Scientist: The target is a DUF971 domain-containing protein from Verrucomicrobiaceae, and the binder is a nanobody.

The target sequence: MIHAPCMASAFAQATVIGNELAIAFADGEELYLPLPMLRRACPCASCQGEPDALGRVVKPVVELGPRAFDLVKIDPIGGYALQFGWGDGHATGLYSFDYLRQLSLLGE

The starting nanobody: QLQLVESGGGLVQAGGSLRLSCTASGSANSMGWFRQGPGKEREFVAYIFRIDDYTYYADSVKGRFTISRDNAKNTLYLQMNSLKSEDTAVYYCAAFRLNYSGKTVWGKGTRVTVSS

Computed backbone of the complex, before any changes:
């Protein structure tokens, strides 16, 4: 049984400001995440690749054109994640709020 | 269970170079380096994205450090040139598990001491 001490920090809203996604939580925490970073960090299997039977990571076959970094849709999912739609039609990634917080540590 | 093992740390004079390595025991997600200096909080150093090998650096190391990876060997590298005393730290390899339940996996760290 998972103890869930982090459940107190509820999602409030997300909006695009310039080239960043701003995410606000009910406790006043705010995250600012560059859109190209979010796209490159898409957690879905097609973007990250999968290990083969020998544990070797199979490099994903992904082309990131200019529209790949355009965030065109943000869908909150069940209070625990955001699903993004990108300008190139990619929409398979579900970014948990815990994952988004981890990403906010990059580029400091 | 993913494990990360760093190596290559040591004592080096200012202006010198070191190369750190981090070998992953399995599926190599996007990976990076962090460091924690004496009396400081852990800070970001460099990151390389899985999807396109795009690299990203903290301003304090840009132009001096180069991150790279060998996906066939599941190994991440950090080439550190023009080392300064401010680079003295324990360097940690990190891999980001990219799903709802994923947690960052950390190595045990490798110590780099830059003497003046």
């Amino acid at each position: 049984m998972i103890h869930a001490p982090c459940m107190a920090s509820a999602f409030a809203q997300a909006t695009v400001i310039g080239n960043e996604l701003a995410i606000a939580f009910a406790d006043g925490e705010e995250l600012y995440l560059p859109l190209p970073m979010l796209r490159r960090a898409c957690p879905c299997a097609s973007c990250q690749g999968e290990p083969d039977a020998l544990g070797r990571v199979v490099k994903p076959v992904v082309e990131l054109g200019p529209r790949a970094f355009d965030l065109v849709k943000i869908d909150p999912i069940g209070g625990y994640a955001l699903q993004f739609g990108w300008g190139d039609g990619h929409a398979t990634g579900l970014y948990s709020f815990d994952y988004l917080r981890q990403l906010s540590l990059l580029g400091e | 269970q993913l494990q990360l093992v760093e190596s290559g740390g040591g004592l080096v004079q200012a202006g010198g170079s070191l190369r750190l390595s981090c070998t992953a025991s399995g599926s190599a997600n996007s990976m990076g380096w962090f460091r924690q200096g004496p009396g400081k909080e852990r800070e970001f150093v460099a990151y390389i994205f899985r999807i396109d090998d795009y690299t990203y650096y903290a301003d304090s190391v840009k132009g001096r450090f180069t991150i790279s990876r060998d996906n066939a060997k599941n190994t991440l590298y950090l080439q550190m040139n023009s080392l300064k005393s401010e680079d003295t730290a324990v360097y940690y390899c990190a891999a980001f598990r990219l799903n709802y339940s994923g947690k960052t996996v950390w190595g045990k760290g490798t110590r780099v001491t830059v003497s003046s």

What is the site like?

Colleague: It is built mainly from helices and loops. The target offers positive charges at R40 and K59, polar groups at Q48 and Q102, and nonpolar side chains such as M37, V62, L64 and L106. Numbering is sequential along each chain, with no antibody scheme. All the structures and binding effects here come from computation, not measurement.

Scientist: What does F to M at position 49 of the binder do?

Colleague: F49 rests against the target's M37, R40 and A41. The candidate is predicted to bind far more weakly, and it has no reliable placement on the target. Methionine is nonpolar too, but its flexible chain probably cannot replace a broad, rigid ring. The starting design remains the current lead.

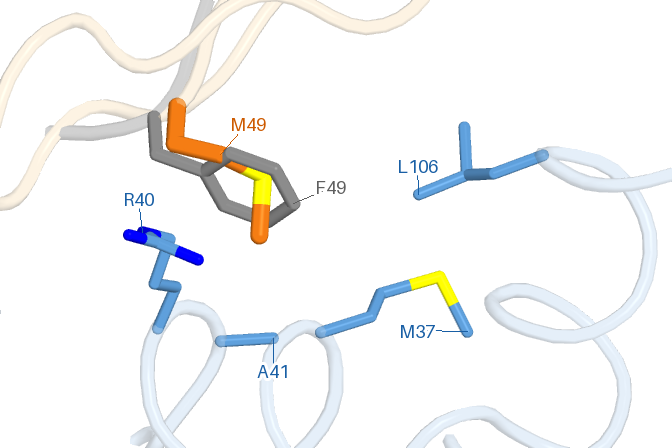
F to M at binder position 49, with the old side chain gray, the new one orange, and target residues M37, R40, A41 and L106 blue. In every panel, a dashed line is a polar contact in that particular model; only those that persist from model to model count as bonds in the text.

Scientist: What about Y to F at position 56 together with Y to H at position 100?

Colleague: Y56 only grazes the target's G107, while Y100 lies against its L94. Predicted binding is about the same, so neither substitution is kept. F56 brushes target L106 and G107, and H100 brushes target L94 and S96. Such light contacts may count for little.

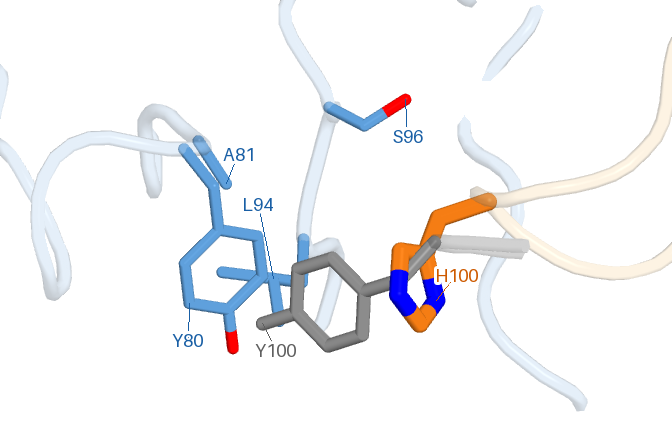
Y to H at position 100, near target Y80, A81, L94 and S96.

Scientist: And I to E at position 51?

Colleague: I51 sits among the target's R40, C47, V62 and L64. This is a large predicted loss, with no dependable model of the complex. Despite the nearby arginine, the surroundings are largely nonpolar, so burying a carboxylate there is likely costly.

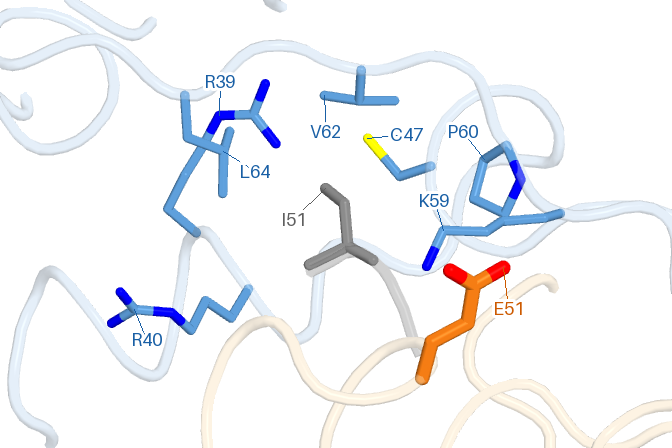
I to E at position 51, overlaid on the earlier pose, with target R40, C47, V62 and L64.

Scientist: Suppose G to N at position 26 comes with Y to F at position 56.

Colleague: G26 has no consistent contact, and Y56 just reaches target G107. The pair is predicted to bind more tightly and becomes the current lead. N26 skims target G55, F56 settles against G107, and the binder's R50 gains packing with target K59. Closer packing may explain the gain, but neither substitution can be credited alone.

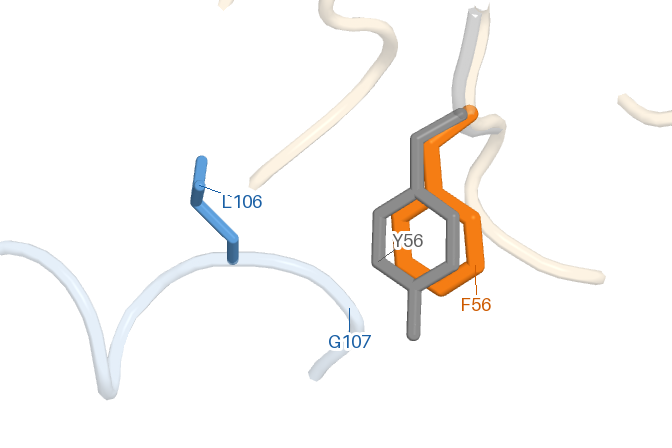
Y to F at position 56, beside target L106 and G107.

Scientist: From that lead, how does Y to Q at position 54 fare?

Colleague: Y54 leans on the target's R40. The substitution is expected to hurt badly, and the binder's placement becomes uncertain. An aromatic face can lie along an arginine side chain, and glutamine probably offers too little comparable surface.

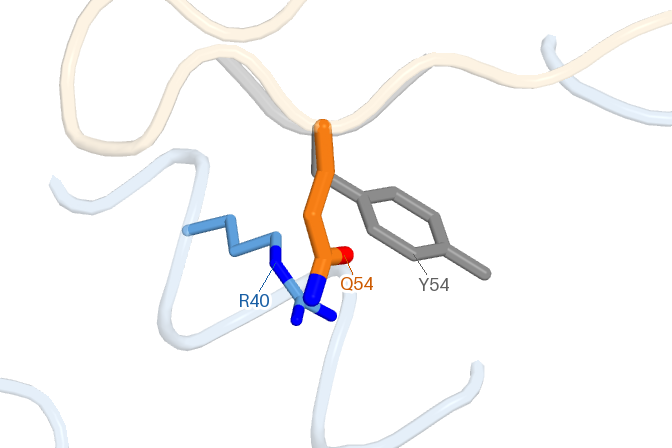
Y to Q at position 54, overlaid on the earlier pose, with target R40.

Scientist: What happens with Y to R at position 47?

Colleague: Y47 covers the target's L106. Predicted binding is much weaker, with no trustworthy bound arrangement. Leucine favors a nonpolar partner, so trading a ring for a charged group plausibly spoils that patch.

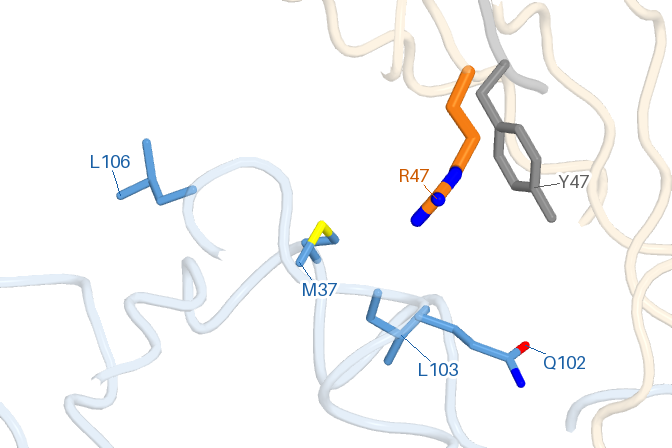
Y to R at position 47, with target M37, Q102, L103 and L106.

Scientist: And D to I at position 52?

Colleague: D52 touches the target's R40 and L64 and forms a salt bridge with R40. The predicted loss is large, and no convincing complex emerges. Isoleucine might suit the leucine, but it cannot pair with arginine's charge, which seems to matter more.

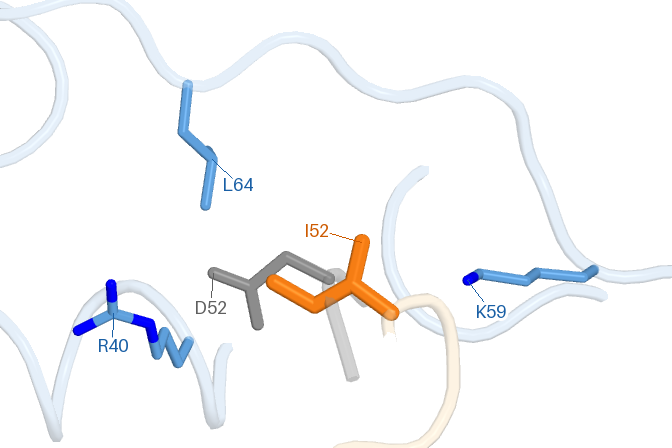
D to I at position 52, overlaid on the earlier pose, with target R40, K59 and L64.

Scientist: What does Y to F at position 100 do?

Colleague: In the current lead, Y100 contacts target P43 and L94. Binding is expected to stay much the same, and the lead stands. F100 has no consistent contact, and the binder's R50 loses its hydrogen bond to the backbone of target Q48. Those interactions appear dispensable.

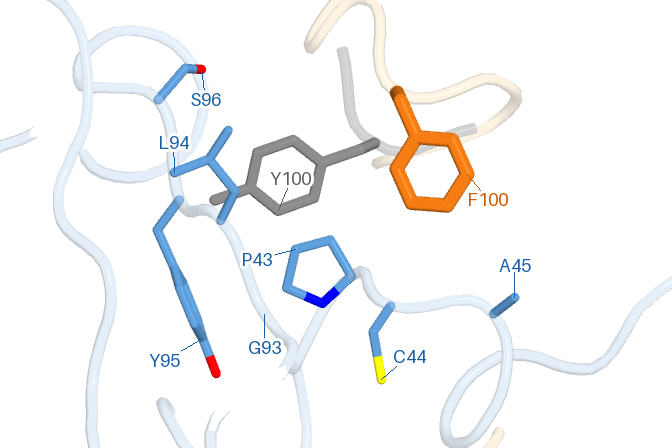
Y to F at position 100, near target P43, L94, Y95 and S96.

Scientist: How about L to P at position 98?

Colleague: L98 lies against the target's P51 in this lead. The substitution brings a predicted gain and is carried forward. P98 meets target P43 and Y99 instead, and the binder's N29 now touches target Q48, although its R50 loses the hydrogen bond to that residue's backbone. Proline's compact ring may fit this surface better, and it may also stiffen the binder's loop.

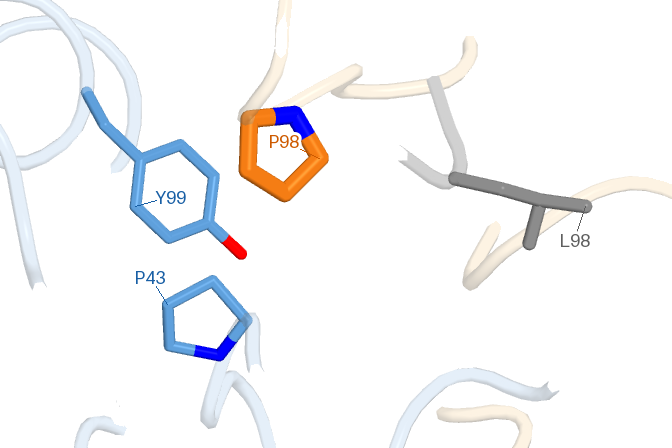
L to P at position 98, with the old binder overlaid on the new pose beside target P43 and Y99.

Scientist: What comes of D to T at position 52?

Colleague: D52 still bridges to target R40 and touches L64. This candidate is predicted to bind far more weakly and cannot be placed reliably. Threonine is small and polar but neutral. Together with the isoleucine result, that suggests the negative charge is what counts.

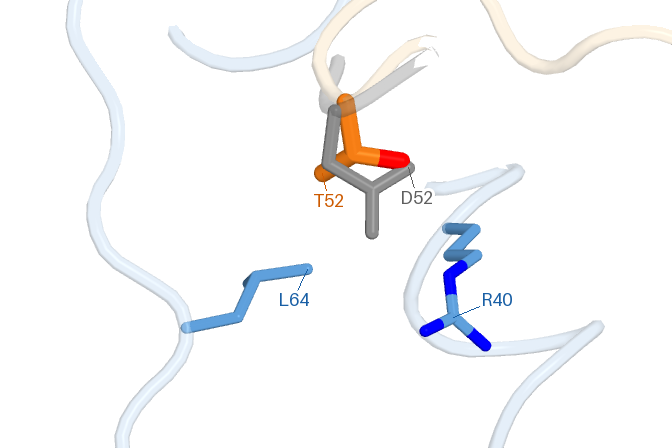
D to T at position 52, overlaid on the earlier pose, with target R40 and L64.

Scientist: And N to S at position 26 with Y to R at position 54?

Colleague: N26 has no stable contact in the current lead, while Y54 rests on target R40. Together the substitutions are expected to hurt greatly, leaving the bound geometry unresolved. Repulsion between R54 and the target's R40 is a plausible cause, though the two effects are not separated.

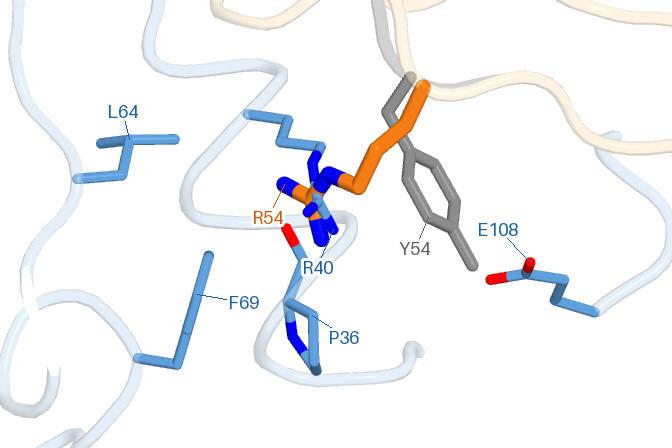
Y to R at position 54, overlaid on the earlier pose, with target P36, R40, L64 and F69.

Scientist: What about S to N at position 30?

Colleague: S30 makes no lasting contact with the target. The prediction is essentially unchanged, so serine stays. N30 hydrogen bonds to target Q48, and the binder's N29 to that residue's backbone, while F49 loses touch with target A41. New hydrogen bonds may gain little when they merely replace bonds to water.

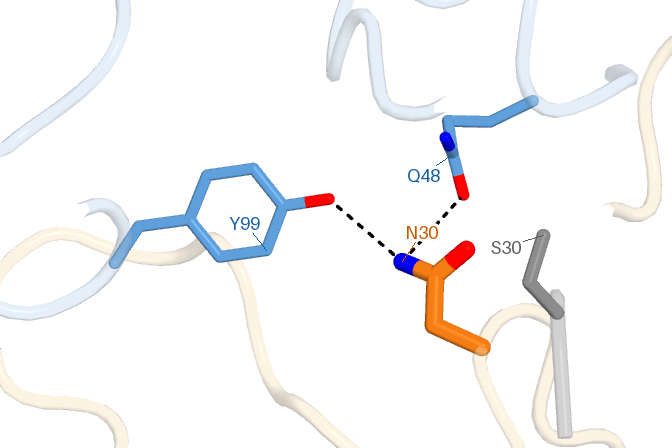
S to N at position 30, near target Q48 and Y99.

Scientist: Take F to L at position 49 with I to Q at position 51.

Colleague: F49 contacts target M37, R40 and A41, and I51 contacts target R40, C47, V62 and L64. The result is a large predicted loss, without a credible complex. Removing a ring and making its neighbor polar probably disrupts the packing around R40, but this pair cannot apportion the blame.

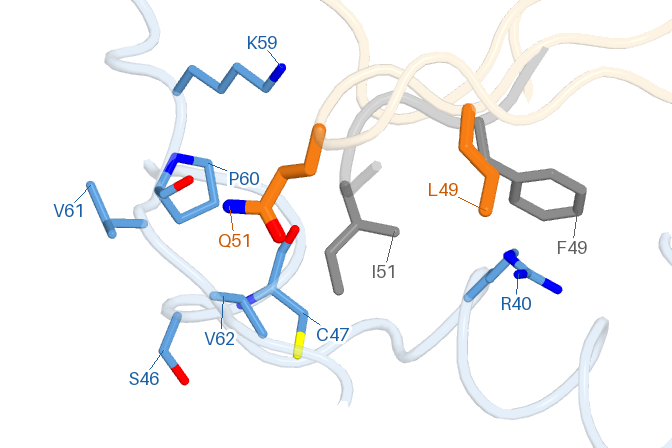
I to Q at position 51 and F to L at position 49, overlaid on the earlier pose, with target R40, C47 and V62.

Scientist: How does F to I at position 96 fare?

Colleague: F96 sits against the target's Q102, L103 and L106. The substitution is expected to help, and this candidate becomes the current lead. I96 keeps those partners and adds target Y99. The binder's A28 takes over from S27 against target V57, and its P98 takes over from N29 against target Q48. A smaller, branched side chain may nestle more closely against this helix.

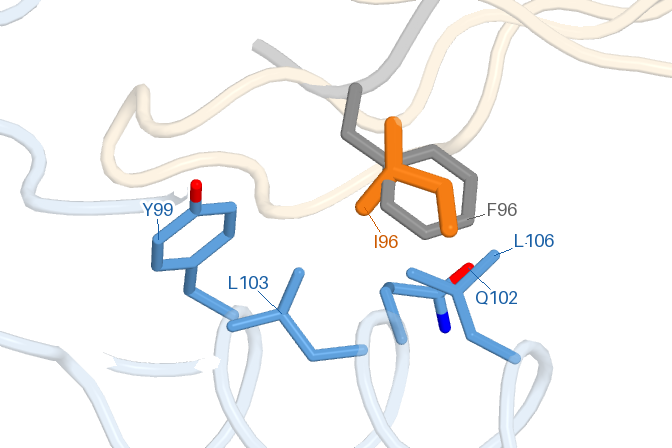
F to I at position 96, with target Y99, Q102, L103 and L106.

Scientist: And Y to L at position 54?

Colleague: Y54's partner is still target R40. The candidate is predicted to bind more weakly and is set aside. L54 does reach R40, so nonpolar bulk seems to preserve some packing, but it lacks the aromatic face that can attract arginine's positive charge.

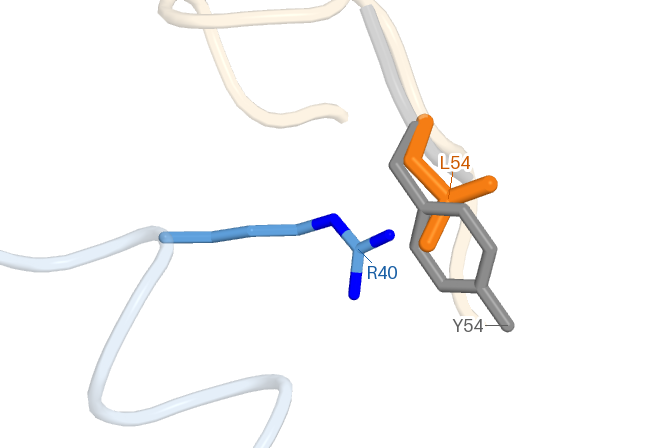
Y to L at position 54, beside target R40.

Scientist: What does F to L at position 49 do on its own?

Colleague: F49 now touches target M37, R40 and L106. There is a predicted loss, so phenylalanine stays. L49 holds on to M37 and R40 but no longer reaches L106. As with methionine, being nonpolar is apparently not enough without the ring's size and shape.

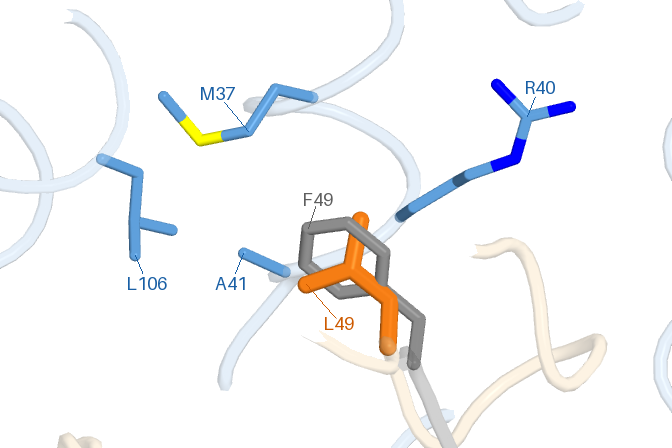
F to L at position 49, with target M37, R40, A41 and L106.

Scientist: Suppose I to Y at position 51 comes with P to T at position 98.

Colleague: I51 is tucked among target R40, C47, V62 and L64, while P98 meets target P43, Q48 and Y99. Far weaker binding is predicted, with no well-defined placement. Tyrosine may be too bulky for that space, and threonine may loosen the binder's loop. Either or both could be responsible.

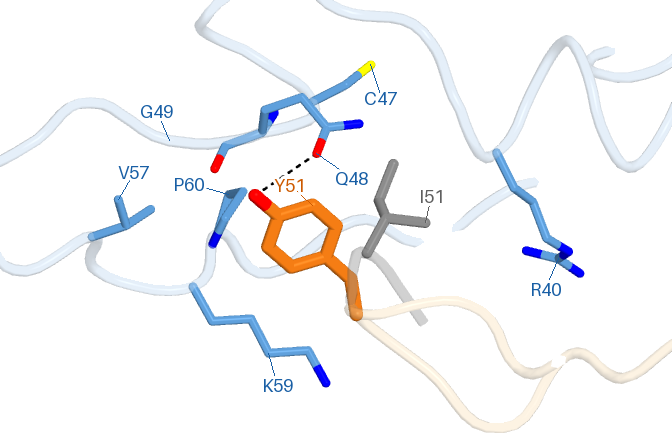
I to Y at position 51, with target R40, C47, Q48 and K59.

Scientist: What about R to Y at position 50?

Colleague: R50 hydrogen bonds to the backbone of target V57 and lies along K59. Predicted binding holds level, so the lead is unchanged. Y50 makes backbone hydrogen bonding with target K59 and rests on K59 and P60, while the binder's N29 gains hydrogen bonds to target Q48. However, A28 loses target V57 and I51 loses target L64, so the changes may cancel.

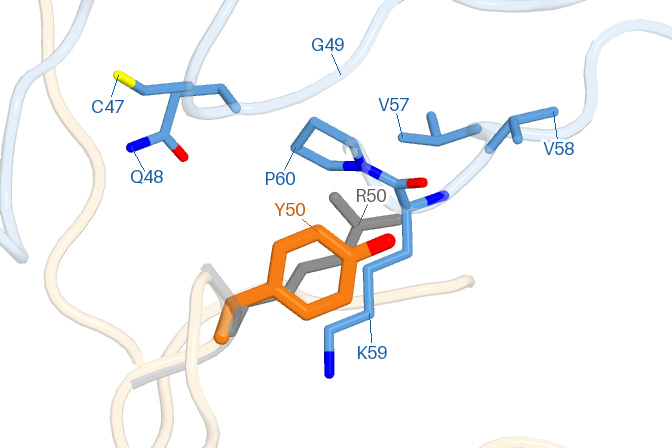
R to Y at position 50, near target V57, V58, K59 and P60.

Scientist: And Y to F at position 100, in this lead?

Colleague: Here Y100 touches target Y80. No real change in binding is expected, and tyrosine is retained. F100 again lacks a consistent contact, which suggests this position contributes little.

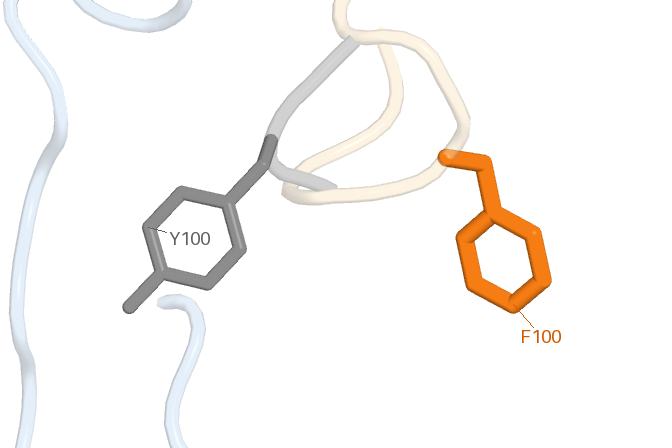
Y to F at position 100, with the old binder overlaid on the new pose and no target residue close enough to draw.

Scientist: Which design comes out best overall?

Colleague: The one carrying G to N at position 26, Y to F at position 56, L to P at position 98 and F to I at position 96. It is predicted to bind far more tightly than the start, with a confidently modelled interface.

Its sequence: QLQLVESGGGLVQAGGSLRLSCTASNSANSMGWFRQGPGKEREFVAYIFRIDDYTFYADSVKGRFTISRDNAKNTLYLQMNSLKSEDTAVYYCAAIRPNYSGKTVWGKGTRVTVSS

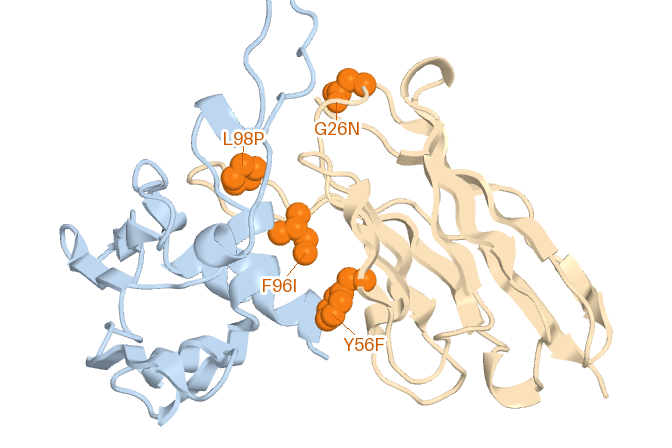
The final complex, with the target pale blue, the binder pale orange, and side chains that differ from the start as orange spheres.

Scientist: So what does this target want from a binder?

Colleague: Above all, the predictions favor enclosing the target's R40. On the binder, that means an aromatic ring at 49, a compact nonpolar side chain at 51, a negative charge at 52 and another aromatic ring at 54.

They also favor close nonpolar packing along the target helix from Y99 to L106, with the binder's tyrosine at 47, isoleucine at 96 and proline at 98. Its N26 and F56 are supported only as a pair. Binder positions 30, 50 and 100 tolerate the alternatives tried, and extra hydrogen bonds there bring no clear predicted gain.

The predictions argue against a charge at 51 or arginine at 47, against neutralizing 52, and against giving up the rings at 49 and 54, even for other nonpolar side chains.